# Side-chain substitutions in a minibinder against a flavin reductase like protein

The target is a flavin reductase like domain-containing protein from Bacillota, possibly a single domain of it. Its site mixes glycine-rich stretches, which offer little but backbone, with arginines, lysines and aspartates. A binder must cover this surface closely while accommodating charges of both signs.

Target sequence: MSRDVTYNELSAKALEILRKGAFLTTAGNNKINTMTIGWGNIGIAWQKPVFMVMVRPSRYTYELIEKSNEFTVSIPFKDMGRALGICGSKSGRELDKFAAAGLKTVAAKKISTPVIADCGLHYECKVIYKQEMIPEQLAAADQSACYPSGDYHTLYFGEIVASYIDY

Starting binder, 81 residues: GAAPRSRRELFRRIDYYIDRFDELLEQGDLEGASRVVAEFFEEFKDVAESDIATSVRAVLYYFNSFAEDEELRRRIEEALR

Co-folded model of the target and the binder:
């Protein structure tokens, strides 16, 4: 069961929860991965509602999103701190991550990449633009604080093609 | 000096703390679980690397209710704001 929402109807709540963590899910080559994210943007660009997510090239998610050009973001409306901790720290190259975190997926409405079951708010996204970070364009203090060992994120801007809450 | 710990090593440390905490809770050892919370916070409170920091925040939300020392709890709550 689900209720469709407009892209911005619950965006303030989504961004507040994002500070605690959300699930970025990707799929490709018969594999599914989820990872915890704490950074992102919701807005309008290219006359479309957009969710921007950041992924380091070293993460398994990068391999999958580069192939699929899709992702979902699942924003937990309940305490999922343990699952977020596991999905933030464990390697996703094995399926045991979902079992270890107690997570299941359900099929998305508009794209091939699933969402996290029983989570709360979902955004289904198709990548329309990506940008590798240019390190010298980031303020020096933030570069030092967030990237002491390099491995800068790639920014993925996904058109929000569905947004909804599940029950 | 010793080389800085890799991101992979730091993630393994986070996993160790989650597993150890869960084990102590299953055994009913709430004092032990609280000590794990304190050790985790001290090890990671100053780690700024963005993926590590994100994971640390998520784990602290999980651990938060088990901090027995009020000063530690206040410091954790401040870090999560």
């Amino acid at each position: 069961m689900s209720r469709d929402v407009t892209y911005n109807e619950l965006s303030a709540k989504a961004l507040e929860i994002l500070r605690k963590g959300a699930f970025l899910t990707t799929a490709g080559n018969n594999k599914i991965n989820t990872m915890t994210i704490g950074w992102g943007n919701i807005g309008i660009a290219w006359q479309k509602p957009v969710f921007m997510v950041m992924v380091r090239p070293s993460r398994y998610t990068y391999e999958l999103i580069e192939k699929s050009n899709e992702f979902t973001v699942s924003i937990p409306f309940k305490d999922m701190g343990r699952a977020l901790g596991i999905c933030g720290s464990k390697s996703g190259r094995e399926l045991d991550k979902f079992a270890a975190a107690g997570l299941k997926t359900v099929a998305a409405k508009k794209i091939s990449t699933p969402v996290i079951a029983d989570c709360g708010l979902h955004y289904e996204c198709k990548v329309i633009y990506k940008q590798e970070m240019i390190p010298e364009q980031l303020a020096a203090a933030d570069q030092s604080a967030c990237y002491p060992s390099g491995d800068y994120h790639t920014l993925y801007f996904g058109e929000i093609v569905a947004s909804y809450i599940d029950y | 000096g010793a080389a800085p710990r890799s991101r992979r090593e730091l993630f393994r440390r986070i996993d160790y703390y989650i597993d150890r905490f869960d084990e102590l809770l299953e055994q009913g050892d709430l004092e032990g679980a609280s000590r794990v919370v304190a050790e985790f916070f001290e090890e990671f409170k100053d780690v700024a690397e963005s993926d590590i920091a994100t994971s640390v925040r998520a784990v602290l939300y999980y651990f938060n209710s088990f901090a027995e020392d009020e000063e530690l709890r206040r410091r954790i709550e401040e870090a999560l704001r």

All structures and outcomes here are computed predictions, and none has been tested experimentally. Each mutant is made from the best design so far and compared with it, and every substitution is in the binder.

Mutant 1 is Arg7Ser + Tyr62Val. Arg7, in helix 1, forms a salt bridge with target Asp151 and a hydrogen bond with target Ser58, while Tyr62, in helix 3, rests on target Gly81 and Arg82. Predicted affinity is lower, and the starting design is kept. The mutant has no reliable binding pose. Shortening both side chains may remove support at two separate places.

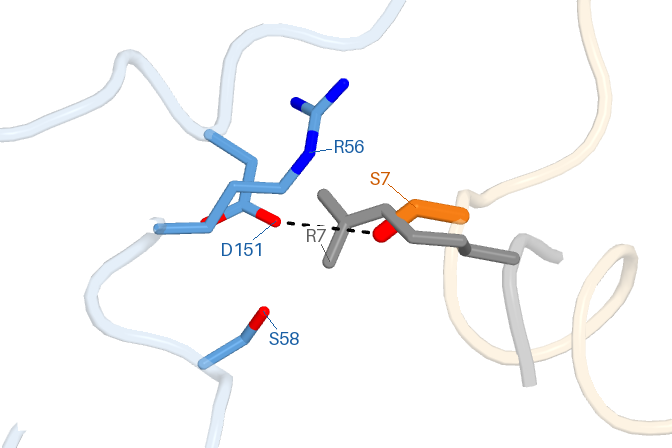
Arg7Ser with target Arg56, Ser58 and Asp151; in all close-ups the old side chain is gray, the new one orange and the target blue. Here and below, any dashes link polar atoms that lie close in one sampled model; some don't hold up in repeat predictions, and the text doesn't count them.

Mutant 2 is Glu49Asp + Tyr62Trp. Loop residue Glu49 pairs with target Arg56 and touches target Pro148; Tyr62 covers target Gly81 and Arg82. Predicted affinity is higher, and both substitutions are carried forward. Asp49 keeps the salt bridge but leaves Pro148, and Trp62 has the same partners as the tyrosine. The broader indole may cover the exposed glycine better, although its effect is not isolated.

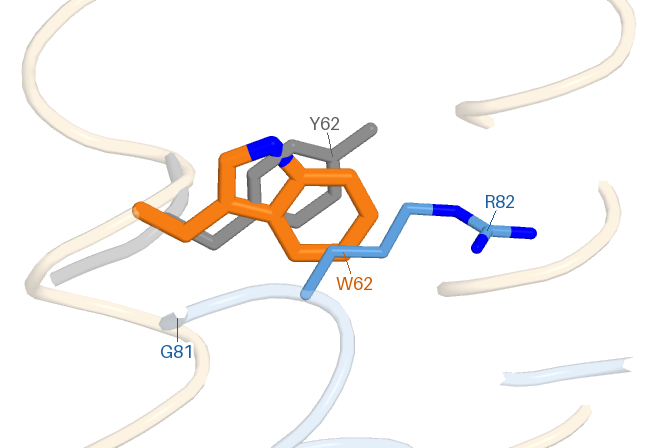
Tyr62Trp with target Gly81 and Arg82.

Mutant 3 is Ala48Ser + Ser50Ala + Ser55Val. Ala48 grazes target Ala145, Cys146 and Pro148. Ser50 lies against target Trp39 and hydrogen-bonds to target Arg56, and Ser55 hydrogen-bonds to the backbone of target Gly88. The mutant is far superior by the score and becomes the best design so far. Ser48 only brushes Ala145, Ala50 stays on Trp39, and Val55 covers target Gly85 and Gly88. Both hydrogen bonds and the salt bridge of binder Asp49 disappear, suggesting that snug nonpolar contact is worth more here than those polar links.

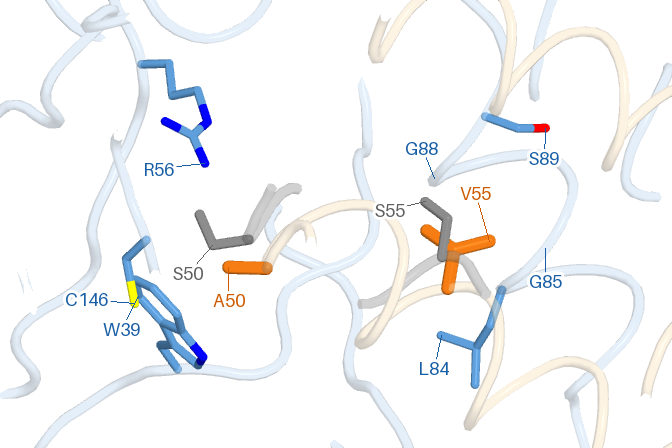
Ser50Ala and Ser55Val with target Trp39, Arg56, Gly85, Gly88 and neighbors.

Mutant 4 is Arg7His + Ile14Thr + Ile18Met. Arg7 pairs with target Asp151 and leans on target Arg56, Ile14 contacts target Ser89, and Ile18 sits on target Gly85 and Ile86. Predicted affinity is much lower, so the set is dropped. His7 loses the salt bridge, Thr14 hardly reaches Ser89, and Met18 keeps the same partners. New polar contacts from binder Ser48, Asp49 and Asp51 apparently cannot offset the looser fit of helix 1.

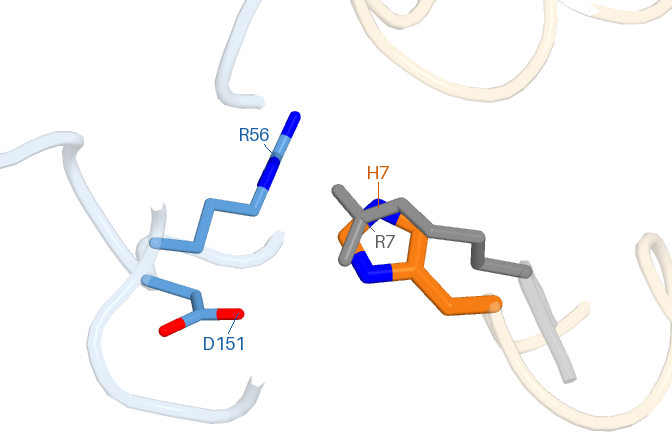
Arg7His with target Arg56 and Asp151.

Mutant 5 is Thr54Glu + Val59Asn. In helix 3, Thr54 lightly touches the target from Thr36 to Trp39, and Val59 skims target Gly81 and Gly85. The pair is expected to hurt greatly and is discarded. No dependable pose emerges. Light contact need not mean spare room, and these polar groups may be shielded from water without finding partners.

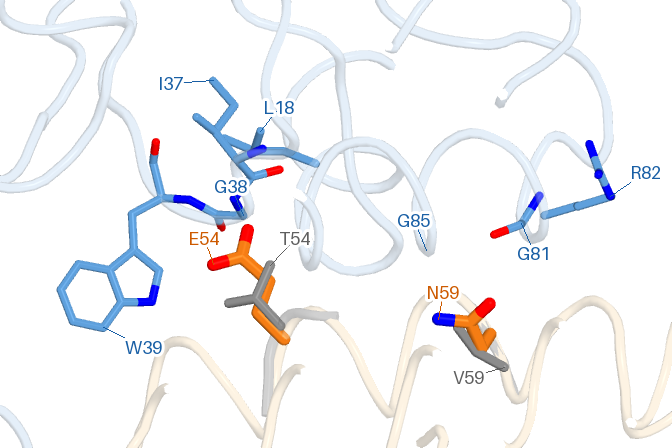
Thr54Glu and Val59Asn laid onto the earlier design's pose, with target Ile37, Gly38, Trp39, Gly81, Gly85 and neighbors.

Mutant 6 is Ala50His + Ala58Val. The two alanines meet target Trp39 and Leu84, respectively. This mutant is far inferior by the score and is not kept. His50 additionally reaches target Cys146 and His153, and Val58 reaches target Thr36, while binder Val55 shifts from target Gly85 toward Ser89. The added bulk may displace helix 3 from a better seat.

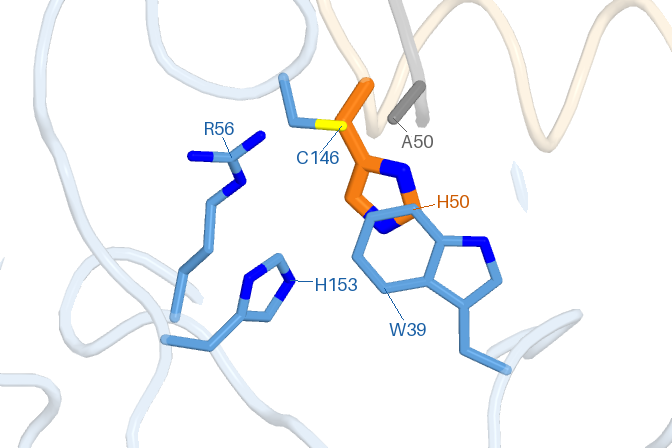
Ala50His with target Trp39, Arg56, Cys146 and His153.

Mutant 7 is Phe11Tyr + Ala58Asn + Trp62Glu. Phe11 lies over target Gly88 and Ser89, Ala58 against target Leu84, and Trp62 over target Gly81 and Arg82. Predicted affinity falls sharply, and the mutant is rejected. Its placement on the target is uncertain. Three packing residues become more polar at once, which plausibly raises the cost of burying them.

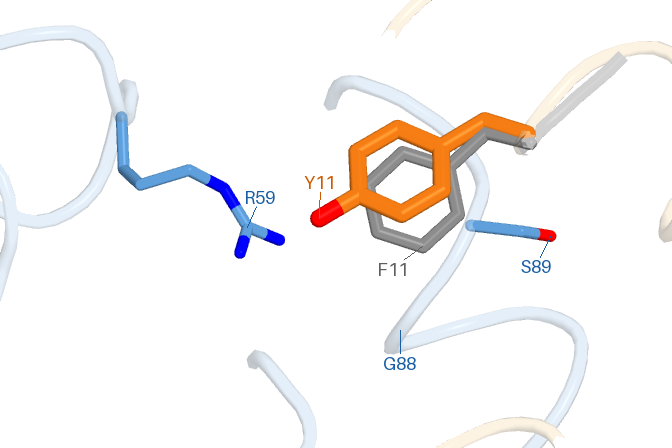
Phe11Tyr laid onto the earlier design's pose, with target Arg59, Gly88 and Ser89.

Mutant 8 is Asp15Gln + Asp51Gln + Trp62Glu. Asp15 bonds to target Ser89 and Lys90, Asp51 pairs with target Arg56, and Trp62 covers target Gly81 and Arg82. The combination is expected to hurt severely and is set aside. It yields no trustworthy pose. Two salt-bridging carboxylates and an aromatic face are removed together, so the cause cannot be singled out.

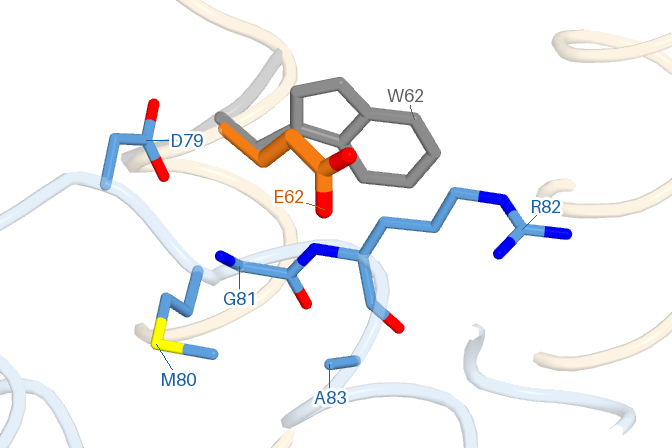
Trp62Glu laid onto the earlier design's pose, with the target from Asp79 to Ala83.

Mutant 9 is Ala50Phe + Trp62Gln. Ala50 abuts target Trp39, and Trp62 rests on target Gly81 and Arg82. Predicted affinity is again much lower, and neither substitution is retained. With no settled pose, one can only infer crowding at position 50, lost coverage at position 62, or both.

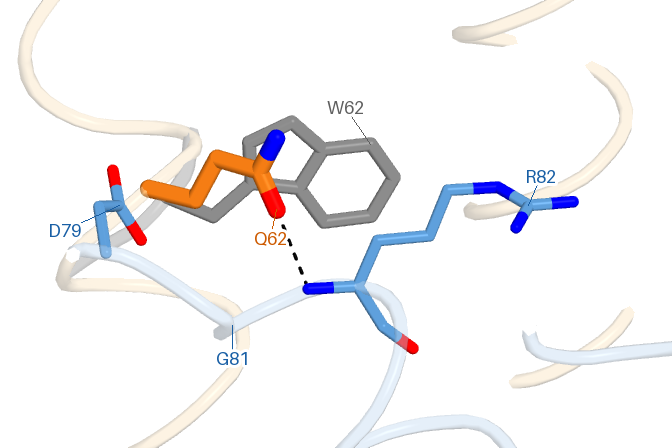
Trp62Gln with target Asp79, Gly81 and Arg82.

Mutant 10 is Asp22Glu + Tyr61Leu. Asp22 forms a salt bridge with target Arg82, and Tyr61 lies along target Lys20. By the score, the mutant is far inferior and is dropped. Both new residues keep their partners, and the binder even gains contacts through Asp49 and Thr54. The contacts do not explain this result.

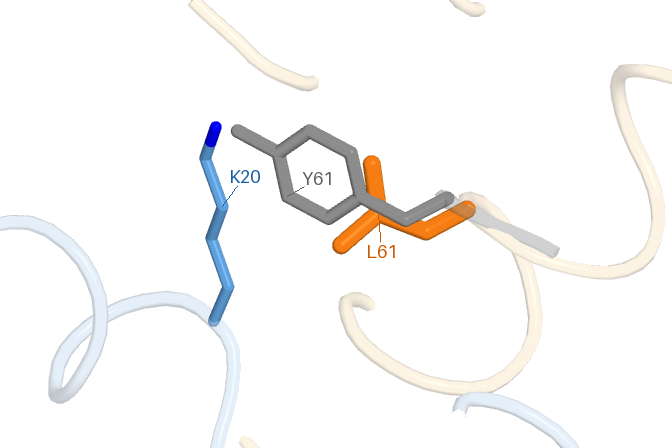
Tyr61Leu with target Lys20.

Mutant 11 is Asp51Tyr + Thr54Tyr + Trp62Tyr. Asp51 pairs with target Arg56, Thr54 grazes target Thr36 through Trp39, and Trp62 covers target Gly81 and Arg82. Predicted affinity drops steeply, so the mutant is discarded. No reliable pose is found. The starting design accommodates Tyr62, which points toward the lost charge at 51 or the new bulk at 51 and 54.

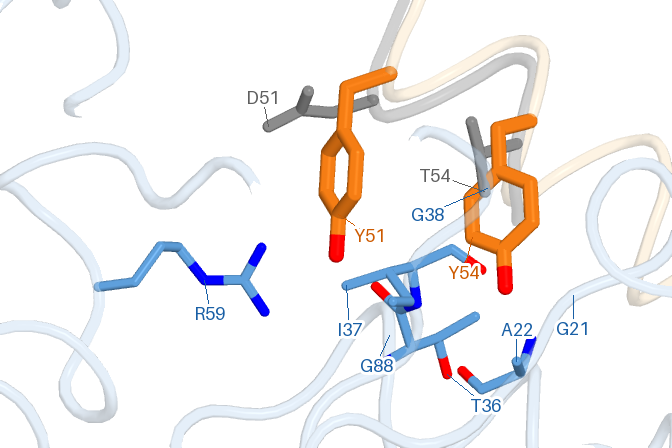
Thr54Tyr and Asp51Tyr laid onto the earlier design's pose, with target Thr36, Ile37, Gly38, Arg59, Gly88 and neighbors.

Mutant 12 is Phe11His + Asp51Thr. Phe11 covers target Gly88 and Ser89, and Asp51 forms a salt bridge with target Arg56. These substitutions are expected to hurt substantially and are not kept. His11 hydrogen-bonds to Ser89 but leaves Gly88, while Thr51 offers Arg56 only a hydrogen bond. Neutral polar contacts appear to be a poor exchange for a phenyl ring and an ion pair.

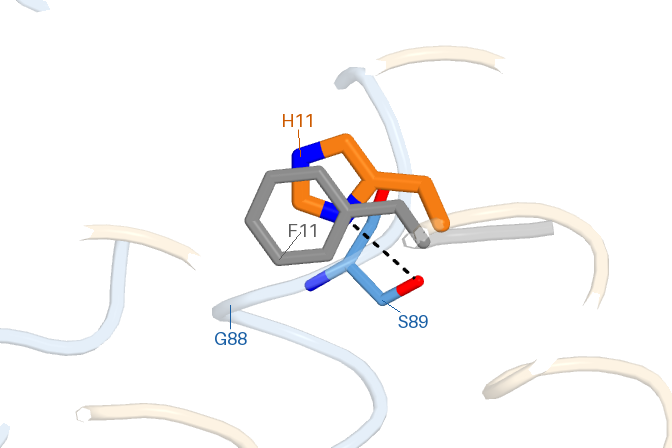
Phe11His with target Gly88 and Ser89.

Mutant 13 is Arg7Leu + Ser48Arg + Ala58Leu. Arg7 pairs with target Asp151, Ser48 brushes target Ala145, and Ala58 meets target Leu84. The mutant is far inferior by the score and is rejected. Its binding mode is unresolved. Leucine may be too large at 58, as valine may be in mutant 6, but the charge changes could also contribute.

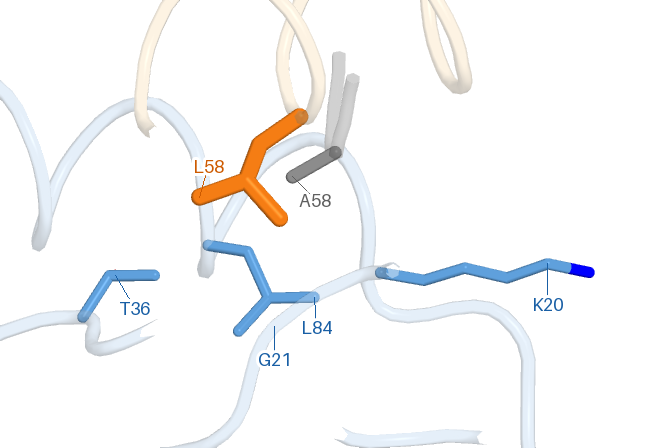
Ala58Leu with target Lys20, Gly21, Thr36 and Leu84.

Mutant 14 is Arg7Trp + Trp62Gln + Arg81Asp. Arg7 pairs with target Asp151, Trp62 covers target Gly81 and Arg82, and binder Arg81 hydrogen-bonds through its backbone to target Arg19. Predicted affinity is far lower, and the set is abandoned. No credible pose results. A backbone bond need not depend on the side chain, so positions 7 and 62 are the likelier causes.

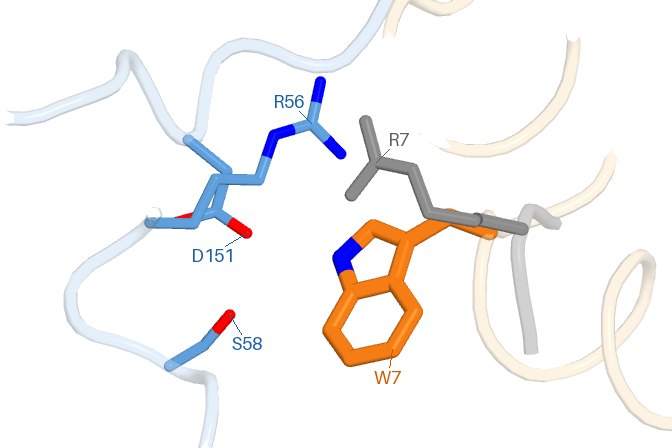
Arg7Trp with target Arg56, Ser58 and Asp151.

Mutant 15 is Arg7Gln + Ala50Tyr. Arg7 contacts target Arg56 and Asp151, and Ala50 contacts target Trp39. The mutant is inferior by the score and is not adopted. Gln7 loses the salt bridge and scarcely meets Arg56, while Tyr50 extends from Trp39 to target His153. A ring can therefore fit at 50, but its extra contact brings no net gain in this pairing.

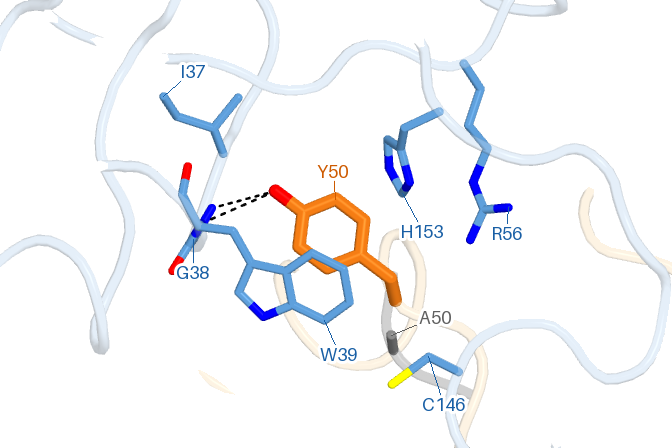
Ala50Tyr with target Trp39, Arg56, Cys146, His153 and neighbors.

Mutant 16 is Asp15Tyr + Arg57Thr + Trp62Gln. Asp15 bonds to target Ser89 and Lys90, Arg57 hydrogen-bonds to the backbone of target Arg19 despite their like charges, and Trp62 covers target Gly81 and Arg82. Predicted affinity is much lower, and the mutant is dropped. Tyr15 rests on target Ile86 and Lys90, Thr57 hardly reaches Arg19, and Gln62 bonds to the backbone of Gly81 and Arg82. These contacts seem unable to replace the lost indole and polar links.

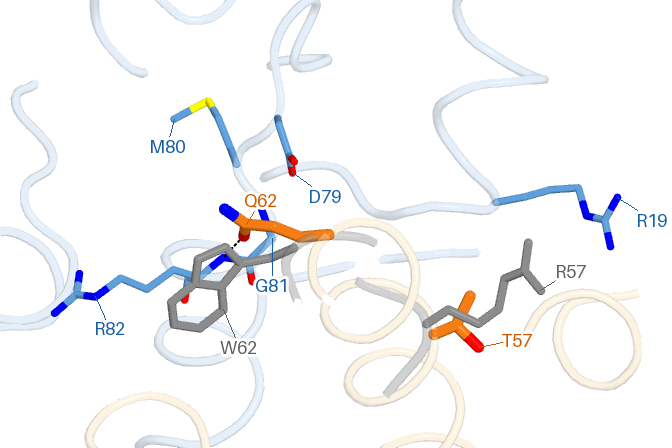
Trp62Gln and Arg57Thr with target Arg19 and Asp79 through Arg82.

Mutant 17 is Asp15Leu + Phe66Tyr. Asp15 hydrogen-bonds to target Ser89 and pairs with target Lys90, whereas Phe66 has no consistent target contact. Predicted affinity is much higher, and both substitutions are kept. Leu15 nestles against target Ile86, Ser89 and Lys90, and Tyr66 remains off the interface. Binder Trp62 gains contact with target Asp79, Asp22 now also packs against target Arg82, and Arg7 no longer leans on target Arg56. Leucine probably suits the isoleucine and the lysine's hydrocarbon stem, though an indirect effect of Tyr66 is not excluded.

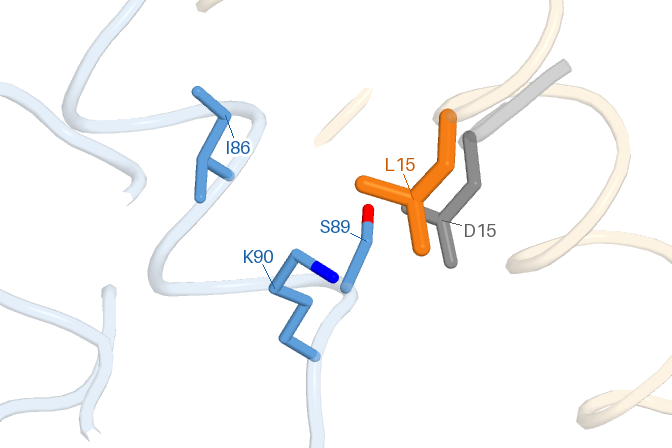
Asp15Leu with target Ile86, Ser89 and Lys90.

Mutant 17 is the best design overall, with a confidently modelled interface and a predicted affinity far above that of the start. It carries Asp15Leu + Ala48Ser + Glu49Asp + Ser50Ala + Ser55Val + Tyr62Trp + Phe66Tyr.

Final binder: GAAPRSRRELFRRILYYIDRFDELLEQGDLEGASRVVAEFFEEFKDVSDADIATVVRAVLYWFNSYAEDEELRRRIEEALR

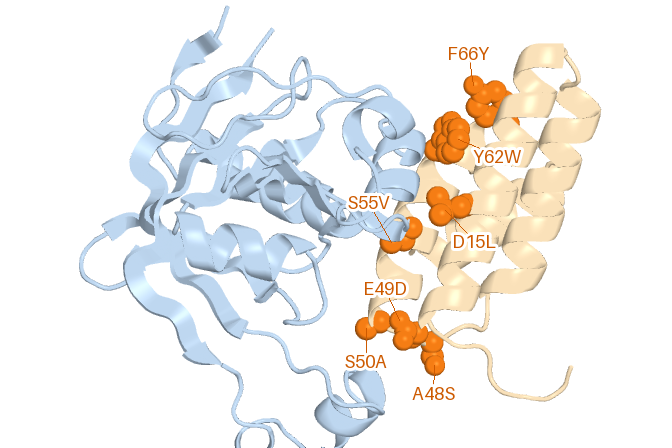
The final complex, with the target pale blue, the binder pale orange and the side chains that differ from the start as orange spheres.

Because substitutions always come in groups, the preferences at individual positions are inferences. The predictions favor nonpolar cover over the target from Gly81 to Lys90, supplied by binder Phe11, Leu15, Ile18, Val55 and Trp62. They favor compact binder residues along helix 3: Ala50 at target Trp39, Thr54 at target Ile37 and Ala58 at target Leu84.

Around this core, the favored design pairs binder Asp51 with target Arg56 and Arg59, and binder Asp22 with target Arg82. Binder Tyr61 lies along target Lys20, and binder Arg57 and Arg81 hydrogen-bond to target Arg19. Every mutant replacing binder Arg7 fares worse, although its salt bridge is absent from the final model. The predictions argue against added bulk at binder positions 50, 54 and 58, loss of the carboxylate at 51, and trading the rings at 11 and 62 for polar side chains.